Side-chain variants of a minibinder against a Knr4/Smi1-like protein

The surface covered by the binder lay on a Knr4/Smi1-like domain-containing protein from Bacillota. It ran from a group of strands, across several loops, to one face of a helix, and it mixed aromatic and aliphatic side chains with acidic groups and exposed backbone. The binder, a 71-residue minibinder, laid two helices across it.

Target sequence: MKWLNYKDSSIDIIESVEHRLQITLPEDYKQFVLKYDGGYPNPNHFKVDGKVEIFNNLISLDENEYNNIYEILEDLQDRIGDQLIPFAEDGFGNLLCFDYSADKNIVFWDHEKNHDDFKESTFVCFSFSSLIGNLF

Starting binder sequence: GKRVLSPEDEAELLRKRAELRAALADIFRQFAEIFEEGGKDTAKRARLARENARLVRKFWKEIGEIRKRAR

Modelled complex:
């Protein structure tokens, strides 16, 4: 597996996200993003409910980077709710998220299925490390 | 509640989705080429990443505006 367009991060950047969002991020994800923040993997395919989807890139946690987690959350406003924390995008407007209502399991958030009062996500796997290990 | 797009608004949403996918096709092809070449052109990758993000955020905004018209 190869990663492109990533930057070293820092504990301070990660802790700033945790503080501002009032959450504790998964440890395997935090250790990974210290080296690979905002990165693009290859291979980059995974499955959601039997369908192939794309892990395009990690969302940057650094507020000084373009299209960081804060900008994405601002753009989505109420559409994503307060239980999902996005960490990756598919490049088509959909997100991989940690589901804080379900032990930070990884779910897929389809932006076209989440509008007005209708909110849903689809289970992907139990951990960030499992997701990364199963990209194909 | 259940809001329903008009047939005209639903068609516009589909056109915007198709436009996004068409614009991204070239970007994704170039990502694949960069990976095949060993990923050394970091400046080109960064430009493609910014354009990809710009197109997606534009799409989110356009879809949001269309959906505000639902009844």
């Amino acid at each position: 597996m190869k990663w492109l367009n990533y930057k070293d991060s820092s504990i301070d950047i990660i802790e700033s996200v945790e503080h501002r969002l009032q959450i504790t991020l998964p440890e395997d994800y935090k250790q990974f993003v210290l080296k690979y923040d905002g990165g693009y993997p290859n291979p980059n395919h995974f499955k959601v409910d039997g369908k192939v989807e794309i892990f395009n890139n990690l969302i940057s946690l650094d507020e000084n980077e373009y299209n960081n987690i804060y900008e994405i959350l601002e753009d989505l406003q109420d559409r994503i709710g307060d239980q999902l924390i996005p960490f990756a995008e598919d490049g088509f407007g959909n997100l991989l998220c940690f589901d804080y209502s379900a032990d930070k399991n990884i779910v897929f958030w389809d932006h076209e299925k989440n509008h007005d009062d209708f909110k849903e996500s689809t289970f992907v796997c139990f951990s960030f490390s499992s997701l990364i290990g199963n990209l194909f | 509640g259940k809001r329903v797009l008009s047939p005209e608004d639903e068609a516009e949403l589909l056109r915007k989705r198709a436009e996004l996918r068409a614009a991204l096709a070239d970007i994704f092809r170039q990502f694949a080429e960069i990976f095949e070449e060993g990923g050394k052109d970091t400046a080109k990758r960064a430009r493609l990443a910014r354009e990809n993000a710009r197109l997606v955020r534009k799409f989110w905004k356009e879809i949001g505006e269309i959906r505000k018209r639902a009844r």

All structures and binding outcomes described here were predicted computationally, and none was measured. Each mutant was built on and compared with the current lead, meaning the best design up to that point, which at first was the starting binder.

(1) The edit L24M replaced a leucine in the binder's first helix that rested against target Phe92. With methionine in its place, predicted affinity for the target held, and the edit was not kept. Met24 touched both Gly91 and Phe92 of the target, while binder Phe28 lost contact with Gly91. One flexible hydrophobic side chain apparently served about as well as another beside this loop.

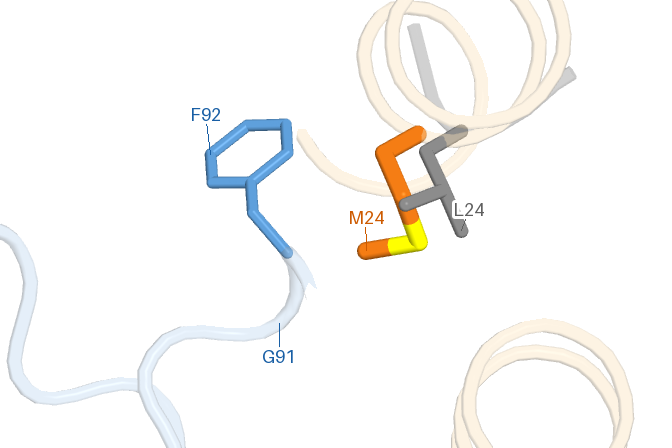
The L24M edit beside target Gly91 and Phe92, with the old side chain in gray, the new one in orange and target residues in blue. Only one of the repeated predictions is pictured each time, with dashes for its possible hydrogen bonds; the description keeps to bonds found in a majority of the models.

(2) This mutant combined F31M in the first helix with R45F and W60R in the second. Binder Phe31 had touched target Tyr40, and binder Arg45 had touched target Asn5 and Tyr40. Binder Trp60 had lain among target Ile72, Asp75, Leu76, Gly93, Leu95 and His111, hydrogen bonding to the Gly93 backbone. The interface was predicted to be far worse than that of the current lead, and the mutant was set aside. It could not be placed reliably on the target, so its contacts offered no explanation, and no single edit could be blamed.

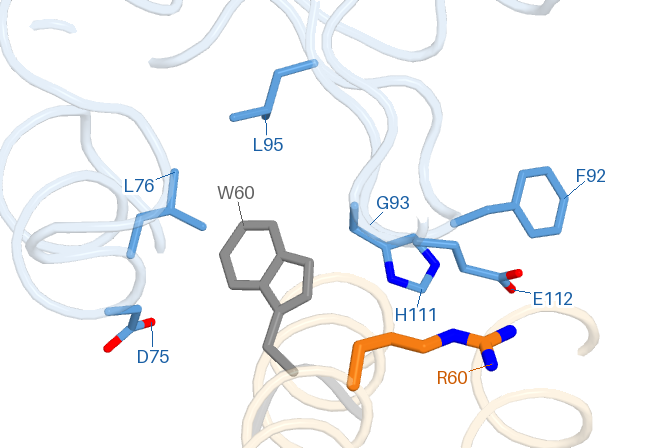
The W60R edit with target Asp75, Leu76, Phe92, Gly93, Leu95, His111 and Glu112.

(3) W60T altered only the tryptophan, which had spanned the target helix at Ile72, Asp75 and Leu76 and the loops at Gly93 and His111. Predicted affinity was compromised, and the tryptophan stayed. No dependable bound arrangement emerged. Threonine was probably too short to reach across this site, and its branched side chain is also a poor fit for a helix.

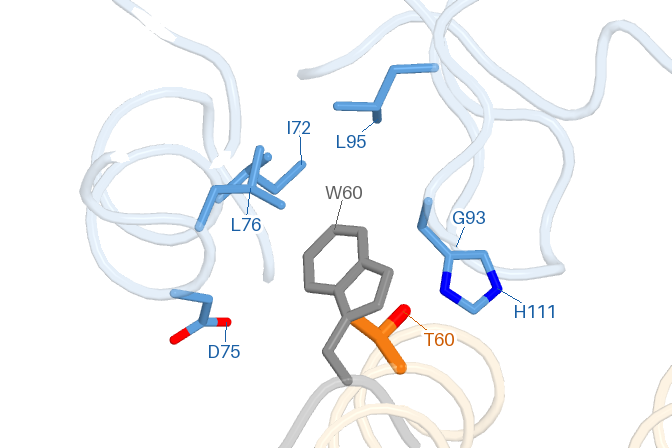
The W60T edit among target Ile72, Asp75, Leu76, Gly93, Leu95 and His111.

(4) R3K, L24Q and R67L were made together. In the binder's opening loop, Arg3 had only grazed target Asp116. Binder Leu24 had rested on target Phe92, and Arg67, late in the second helix, had lain against target His115 and hydrogen bonded to it. The modelled grip on the target tightened, and this mutant became the current lead. Lys3 formed a salt bridge with target Asp116, Leu67 met target Asn114, and Gln24 kept the Phe92 contact while hydrogen bonding to the backbone of target Gly91. Either new polar interaction might have helped, but the effects of the three edits were not separated.

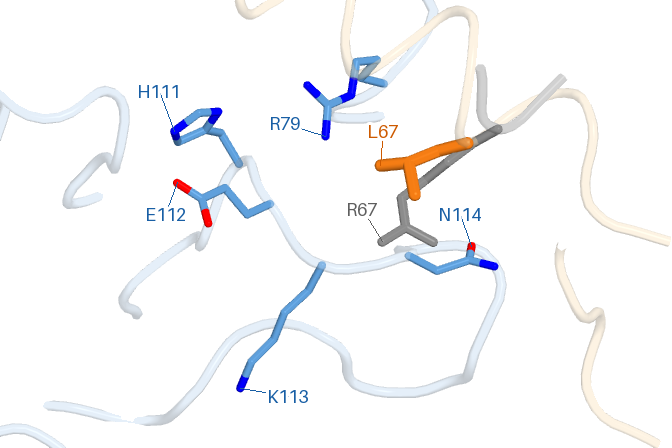
The R67L edit near target Arg79 and His111 to Asn114, with the old binder laid onto the new pose.

(5) R50W exchanged an arginine in the binder's second helix that had lain against target Tyr66. Relative to the current lead, the predicted outcome was a large loss, and the edit was dropped. Trp50 still touched Tyr66, but binder Arg21 lost its salt bridge to target Glu112, and binder Val56 and Leu67 lost their packing on target Gly93 and Asn114, respectively. The bulky ring may have disturbed the seating of the helices.

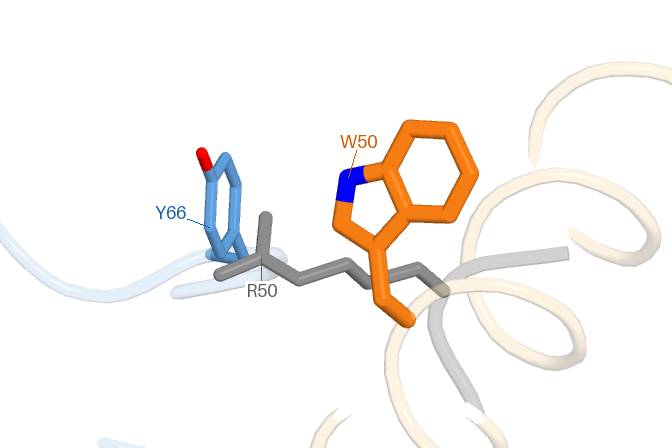
The R50W edit next to target Tyr66.

(6) R50D reversed the charge of the same arginine beside target Tyr66. When aspartate was put into the binder, computed affinity fell, and Arg50 was retained. Asp50 also touched Tyr66, while the salt bridge from binder Arg21 to target Glu112 again disappeared. Contact with the tyrosine was thus not enough. Both replacements suggested that a long, flexible cation suited this position, perhaps because it could lie along the aromatic ring on an acidic part of the target.

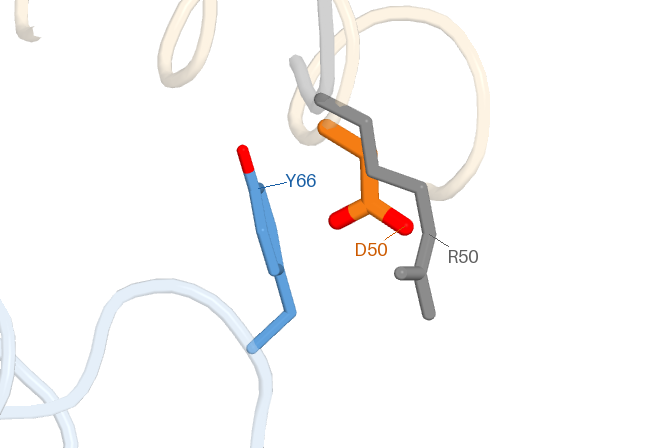
The R50D edit next to target Tyr66.

(7) L67V shortened the binder leucine that had touched target Asn114. The resulting interface was expected to be far worse than that of the current lead, so leucine remained. The complex was too uncertain for contacts to be assigned. Arginine and leucine had both been accommodated here, which suggested that valine lacked the necessary reach or, by branching close to the backbone, weakened the end of the helix.

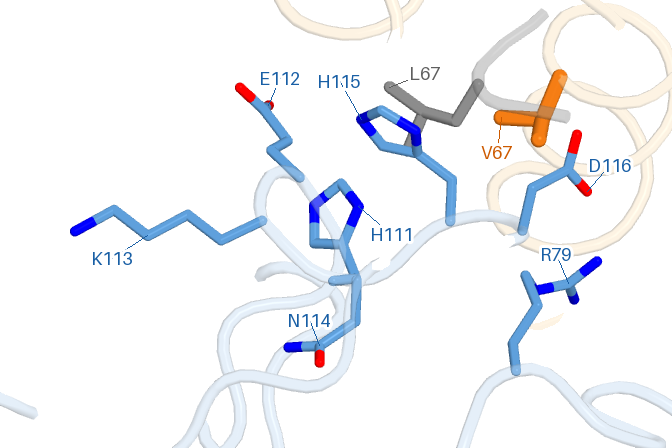
The L67V edit with target Arg79 and the stretch from His111 to Asp116.

(8) R45F was next made alone, at a second-helix position where the arginine of the current lead touched only target Tyr40. Predicted affinity was greatly improved, and the mutant became the current lead. Phe45 lay against target Leu4, Asn5 and Tyr40. Binder Phe31 and Phe35 also gained contact with Tyr40, and Phe35 reached target Lys2. The new ring probably completed a hydrophobic cluster over the target's strands, outweighing losses elsewhere that included the salt bridge from binder Arg21 to target Glu112. The same edit had been part of mutant 2, showing how a combination can conceal a useful change.

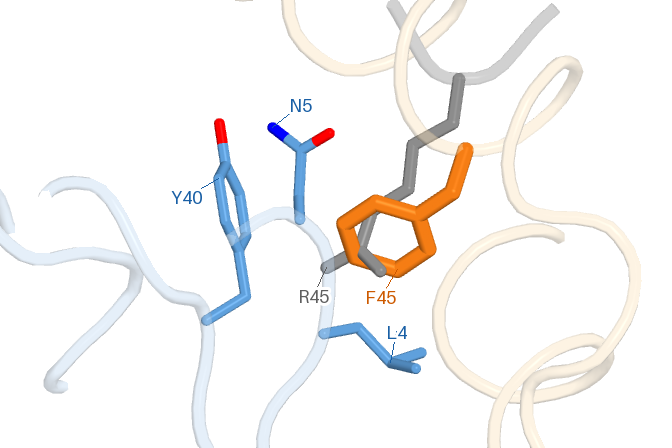
The R45F edit with target Leu4, Asn5 and Tyr40.

(9) E10L replaced a glutamate early in the binder's first helix that had no lasting contact with the target. The predicted grip loosened sharply, and the edit was rejected. Leu10 made no lasting contact either, yet the binder adopted a different pose. Direct contacts did not explain the result, although trading a charge for a hydrophobic group may have favored another way of docking.

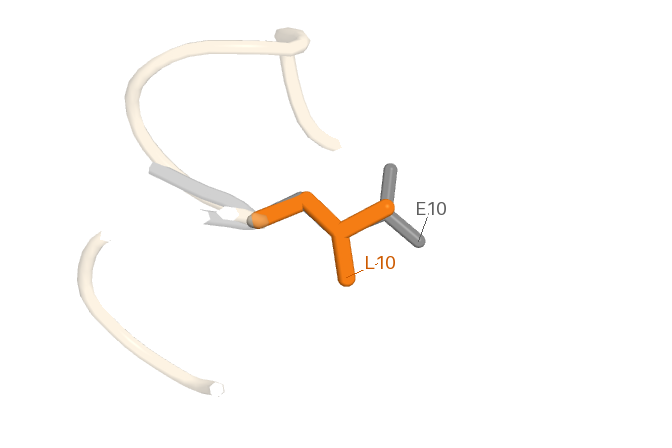
The E10L edit, with the old binder laid onto the new pose and no target residue close enough to be drawn.

(10) F59H changed a ring in the binder's second helix that had rested on target His111. Against the current lead, the computed outcome was a gain, and the edit was carried forward. His59 preserved the contact with His111 and added a hydrogen bond to it, while binder Leu20 came against target Phe92. Histidine probably suited this polar partner because it offered a flat ring together with nitrogen atoms capable of hydrogen bonding.

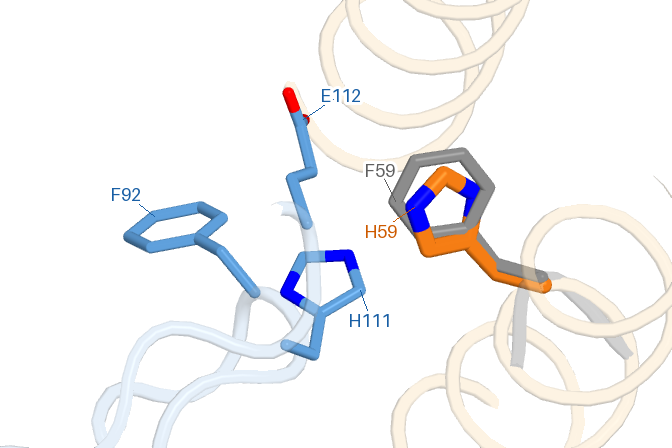
The F59H edit with target Phe92, His111 and Glu112.

(11) R21K conserved the charge of a first-helix arginine that, in the current lead, lay against target Phe92. With lysine in the binder, predicted affinity fell steeply, and the arginine was kept. Lys21 had no persistent contact with the target, and the pose changed. Positive charge was evidently insufficient, and the flat guanidinium group of arginine may have offered the aromatic ring a surface that lysine could not.

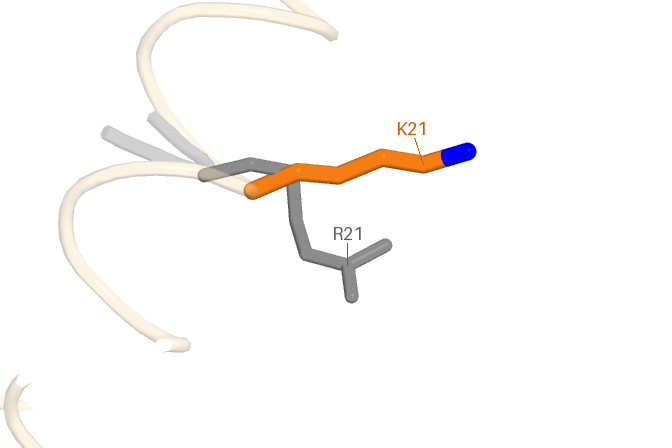
The R21K edit, with the old binder laid onto the new pose and no target residue near enough to be shown.

(12) V56Q lengthened a valine in the binder's second helix that had only brushed target Glu89, Gly91, Phe92 and Gly93. The modelled interface was worse than that of the current lead, and the edit was not adopted. Gln56 nevertheless touched both glycines and hydrogen bonded to Glu89 and to the backbone of Phe92 and Gly93, while binder Phe28 lost contact with target Asn56. The added bonds may not have repaid the cost of removing water from a polar group and fitting it into a confined space.

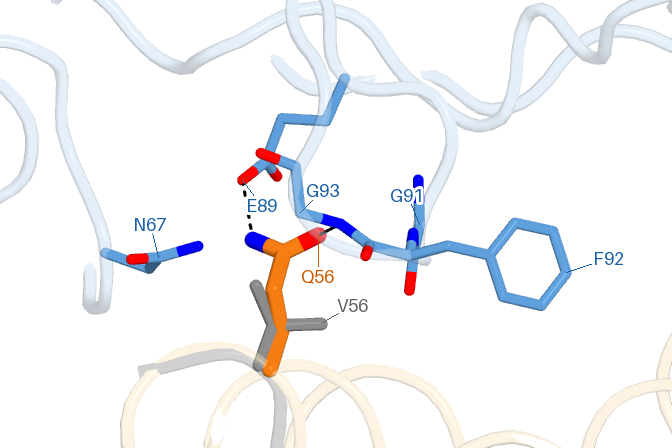
The V56Q edit with target Asn67, Glu89, Gly91, Phe92 and Gly93.

(13) F45L put an aliphatic side chain in place of the binder ring that had covered target Leu4, Asn5 and Tyr40. Expected affinity was compromised, and Phe45 stayed. Leu45 reached Leu4 and Asn5 but not Tyr40, and binder Arg57 lost its packing against target Tyr66 and Asn67. Of the residues tried here, phenylalanine alone engaged Leu4, Asn5 and Tyr40 together, which probably accounted for its advantage.

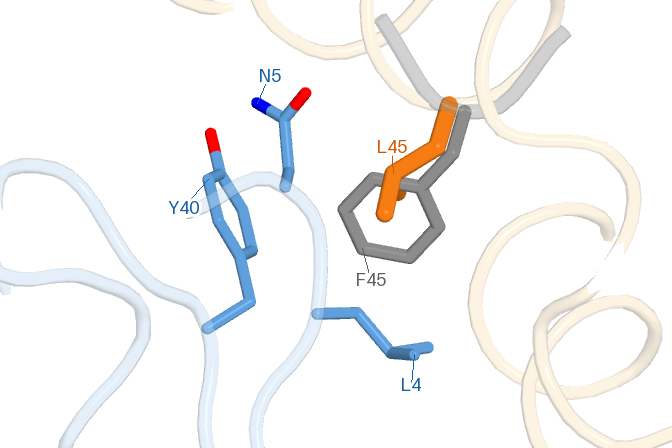
The F45L edit with target Leu4, Asn5 and Tyr40.

(14) F31M, G39P and V56T were combined. Binder Phe31 had rested on target Tyr40, and Gly39, in the loop between the binder's helices, had skimmed target Lys2 and Leu4. Binder Val56 had lightly touched the target around Glu89 and Gly93. The computed grip loosened greatly, and none of the edits was kept. Met31 still met Tyr40, Pro39 had no stable contact, and Thr56 remained at the margin of contact. Binder Asn52 lost its hydrogen bond to the backbone of target Gly91. A lost ring, a stiffened loop or an enclosed hydroxyl could each have contributed.

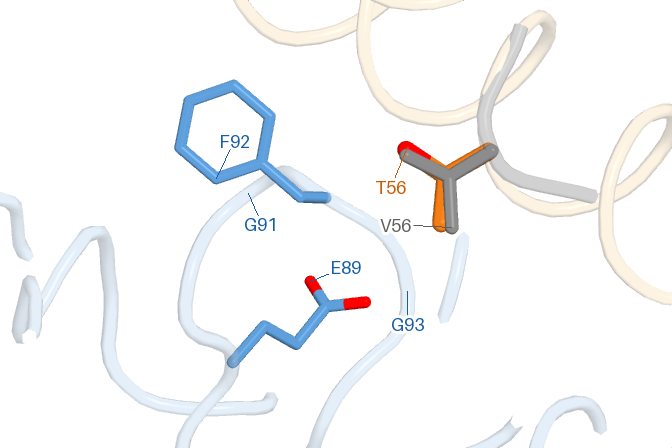
The V56T edit with target Glu89, Gly91, Phe92 and Gly93.

(15) K44R exchanged a lysine in the binder's second helix that had no regular partner on the target. Compared with the current lead, the predicted outcome was neither a gain nor a loss, and lysine was retained. Arg44 also stayed clear of the target, consistent with a conservative change outside the interface.

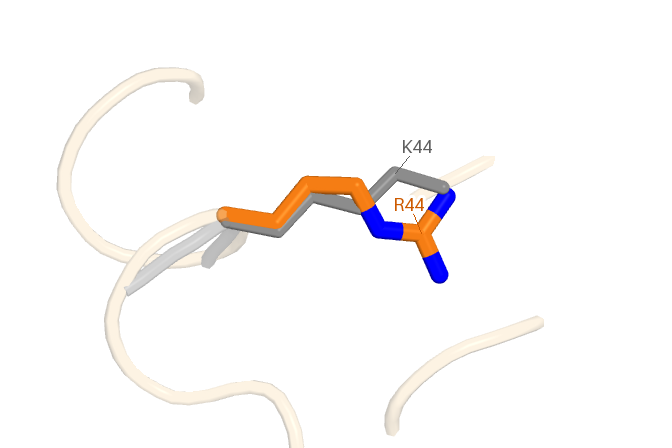
The K44R edit, with no target residue close enough to be drawn.

(16) W60R was made alone. The binder's tryptophan had contacted target Ile72, Asp75, Leu76, Gly93, Leu95 and His111, with hydrogen bonds to the Gly93 backbone and, through its own backbone, to target Arg79. When arginine was put in, predicted affinity held, and the current lead was unchanged. Arg60 kept both hydrogen bonds and the contacts with Leu76, Gly93 and His111. It added a salt bridge to target Glu89, and binder Lys61 formed another with target Asp75. These charge pairs probably offset the lost packing, and the result cautioned against blaming this edit alone for the outcome of mutant 2.

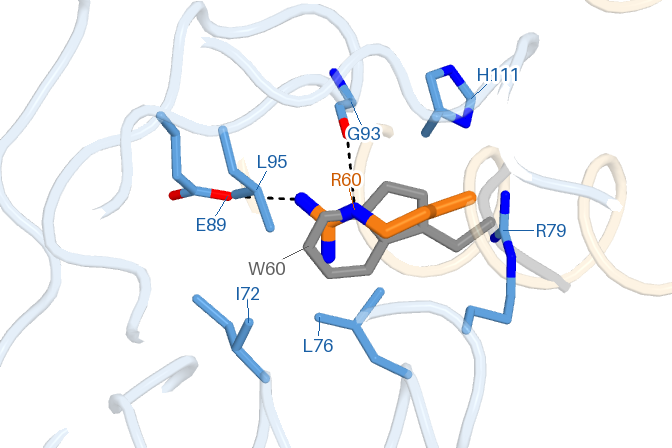
The W60R edit with target Ile72, Leu76, Arg79, Glu89, Gly93, Leu95 and His111.

The best design overall was mutant 10, which carried R3K, L24Q, R45F, F59H and R67L. It was predicted to bind far better than the starting binder, and its interface was modelled with confidence.

Final binder sequence: GKKVLSPEDEAELLRKRAELRAAQADIFRQFAEIFEEGGKDTAKFARLARENARLVRKHWKEIGEILKRAR

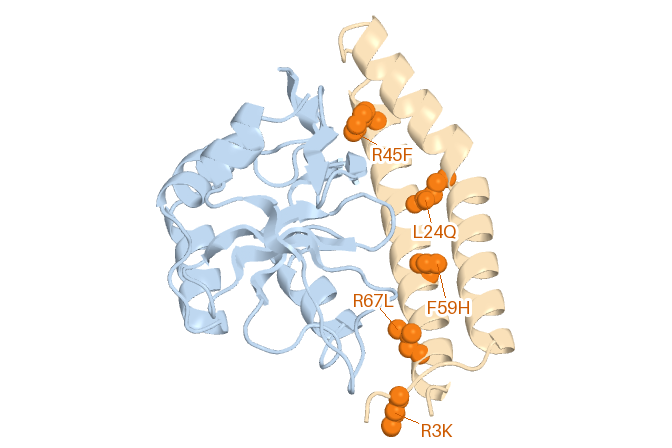
The whole final complex, with the target in pale blue, the binder in pale orange and the side chains that differ from the start as orange spheres.

Taken together, the predictions favored an aromatic cluster of binder Phe31, Phe35 and Phe45 over target Leu4 and Tyr40, with the clearest evidence at position 45. Around target Gly91 and Phe92, they favored arginine at binder position 21, accompanied by packing from Leu20 and Phe28 and by hydrogen bonds from Gln24 and Asn52 to the target backbone. Along the binder's second helix, they favored Arg50 against target Tyr66, a small nonpolar Val56, and His59 bonded to target His111. Binder position 60 called for a long side chain able to hydrogen bond to target Gly93, whether tryptophan or arginine, and position 67 for leucine over valine. Binder Arg17 paired with target Glu112, and binder Arg57 with target Glu71 and Asp75, although neither arginine was varied.

The changes to the binder that the predictions disfavored were leucine at 10 or 45, lysine at 21, tryptophan or aspartate at 50, glutamine at 56, threonine at 60 and valine at 67. F31M, G39P and V56T remained suspect, but had been seen only in combinations.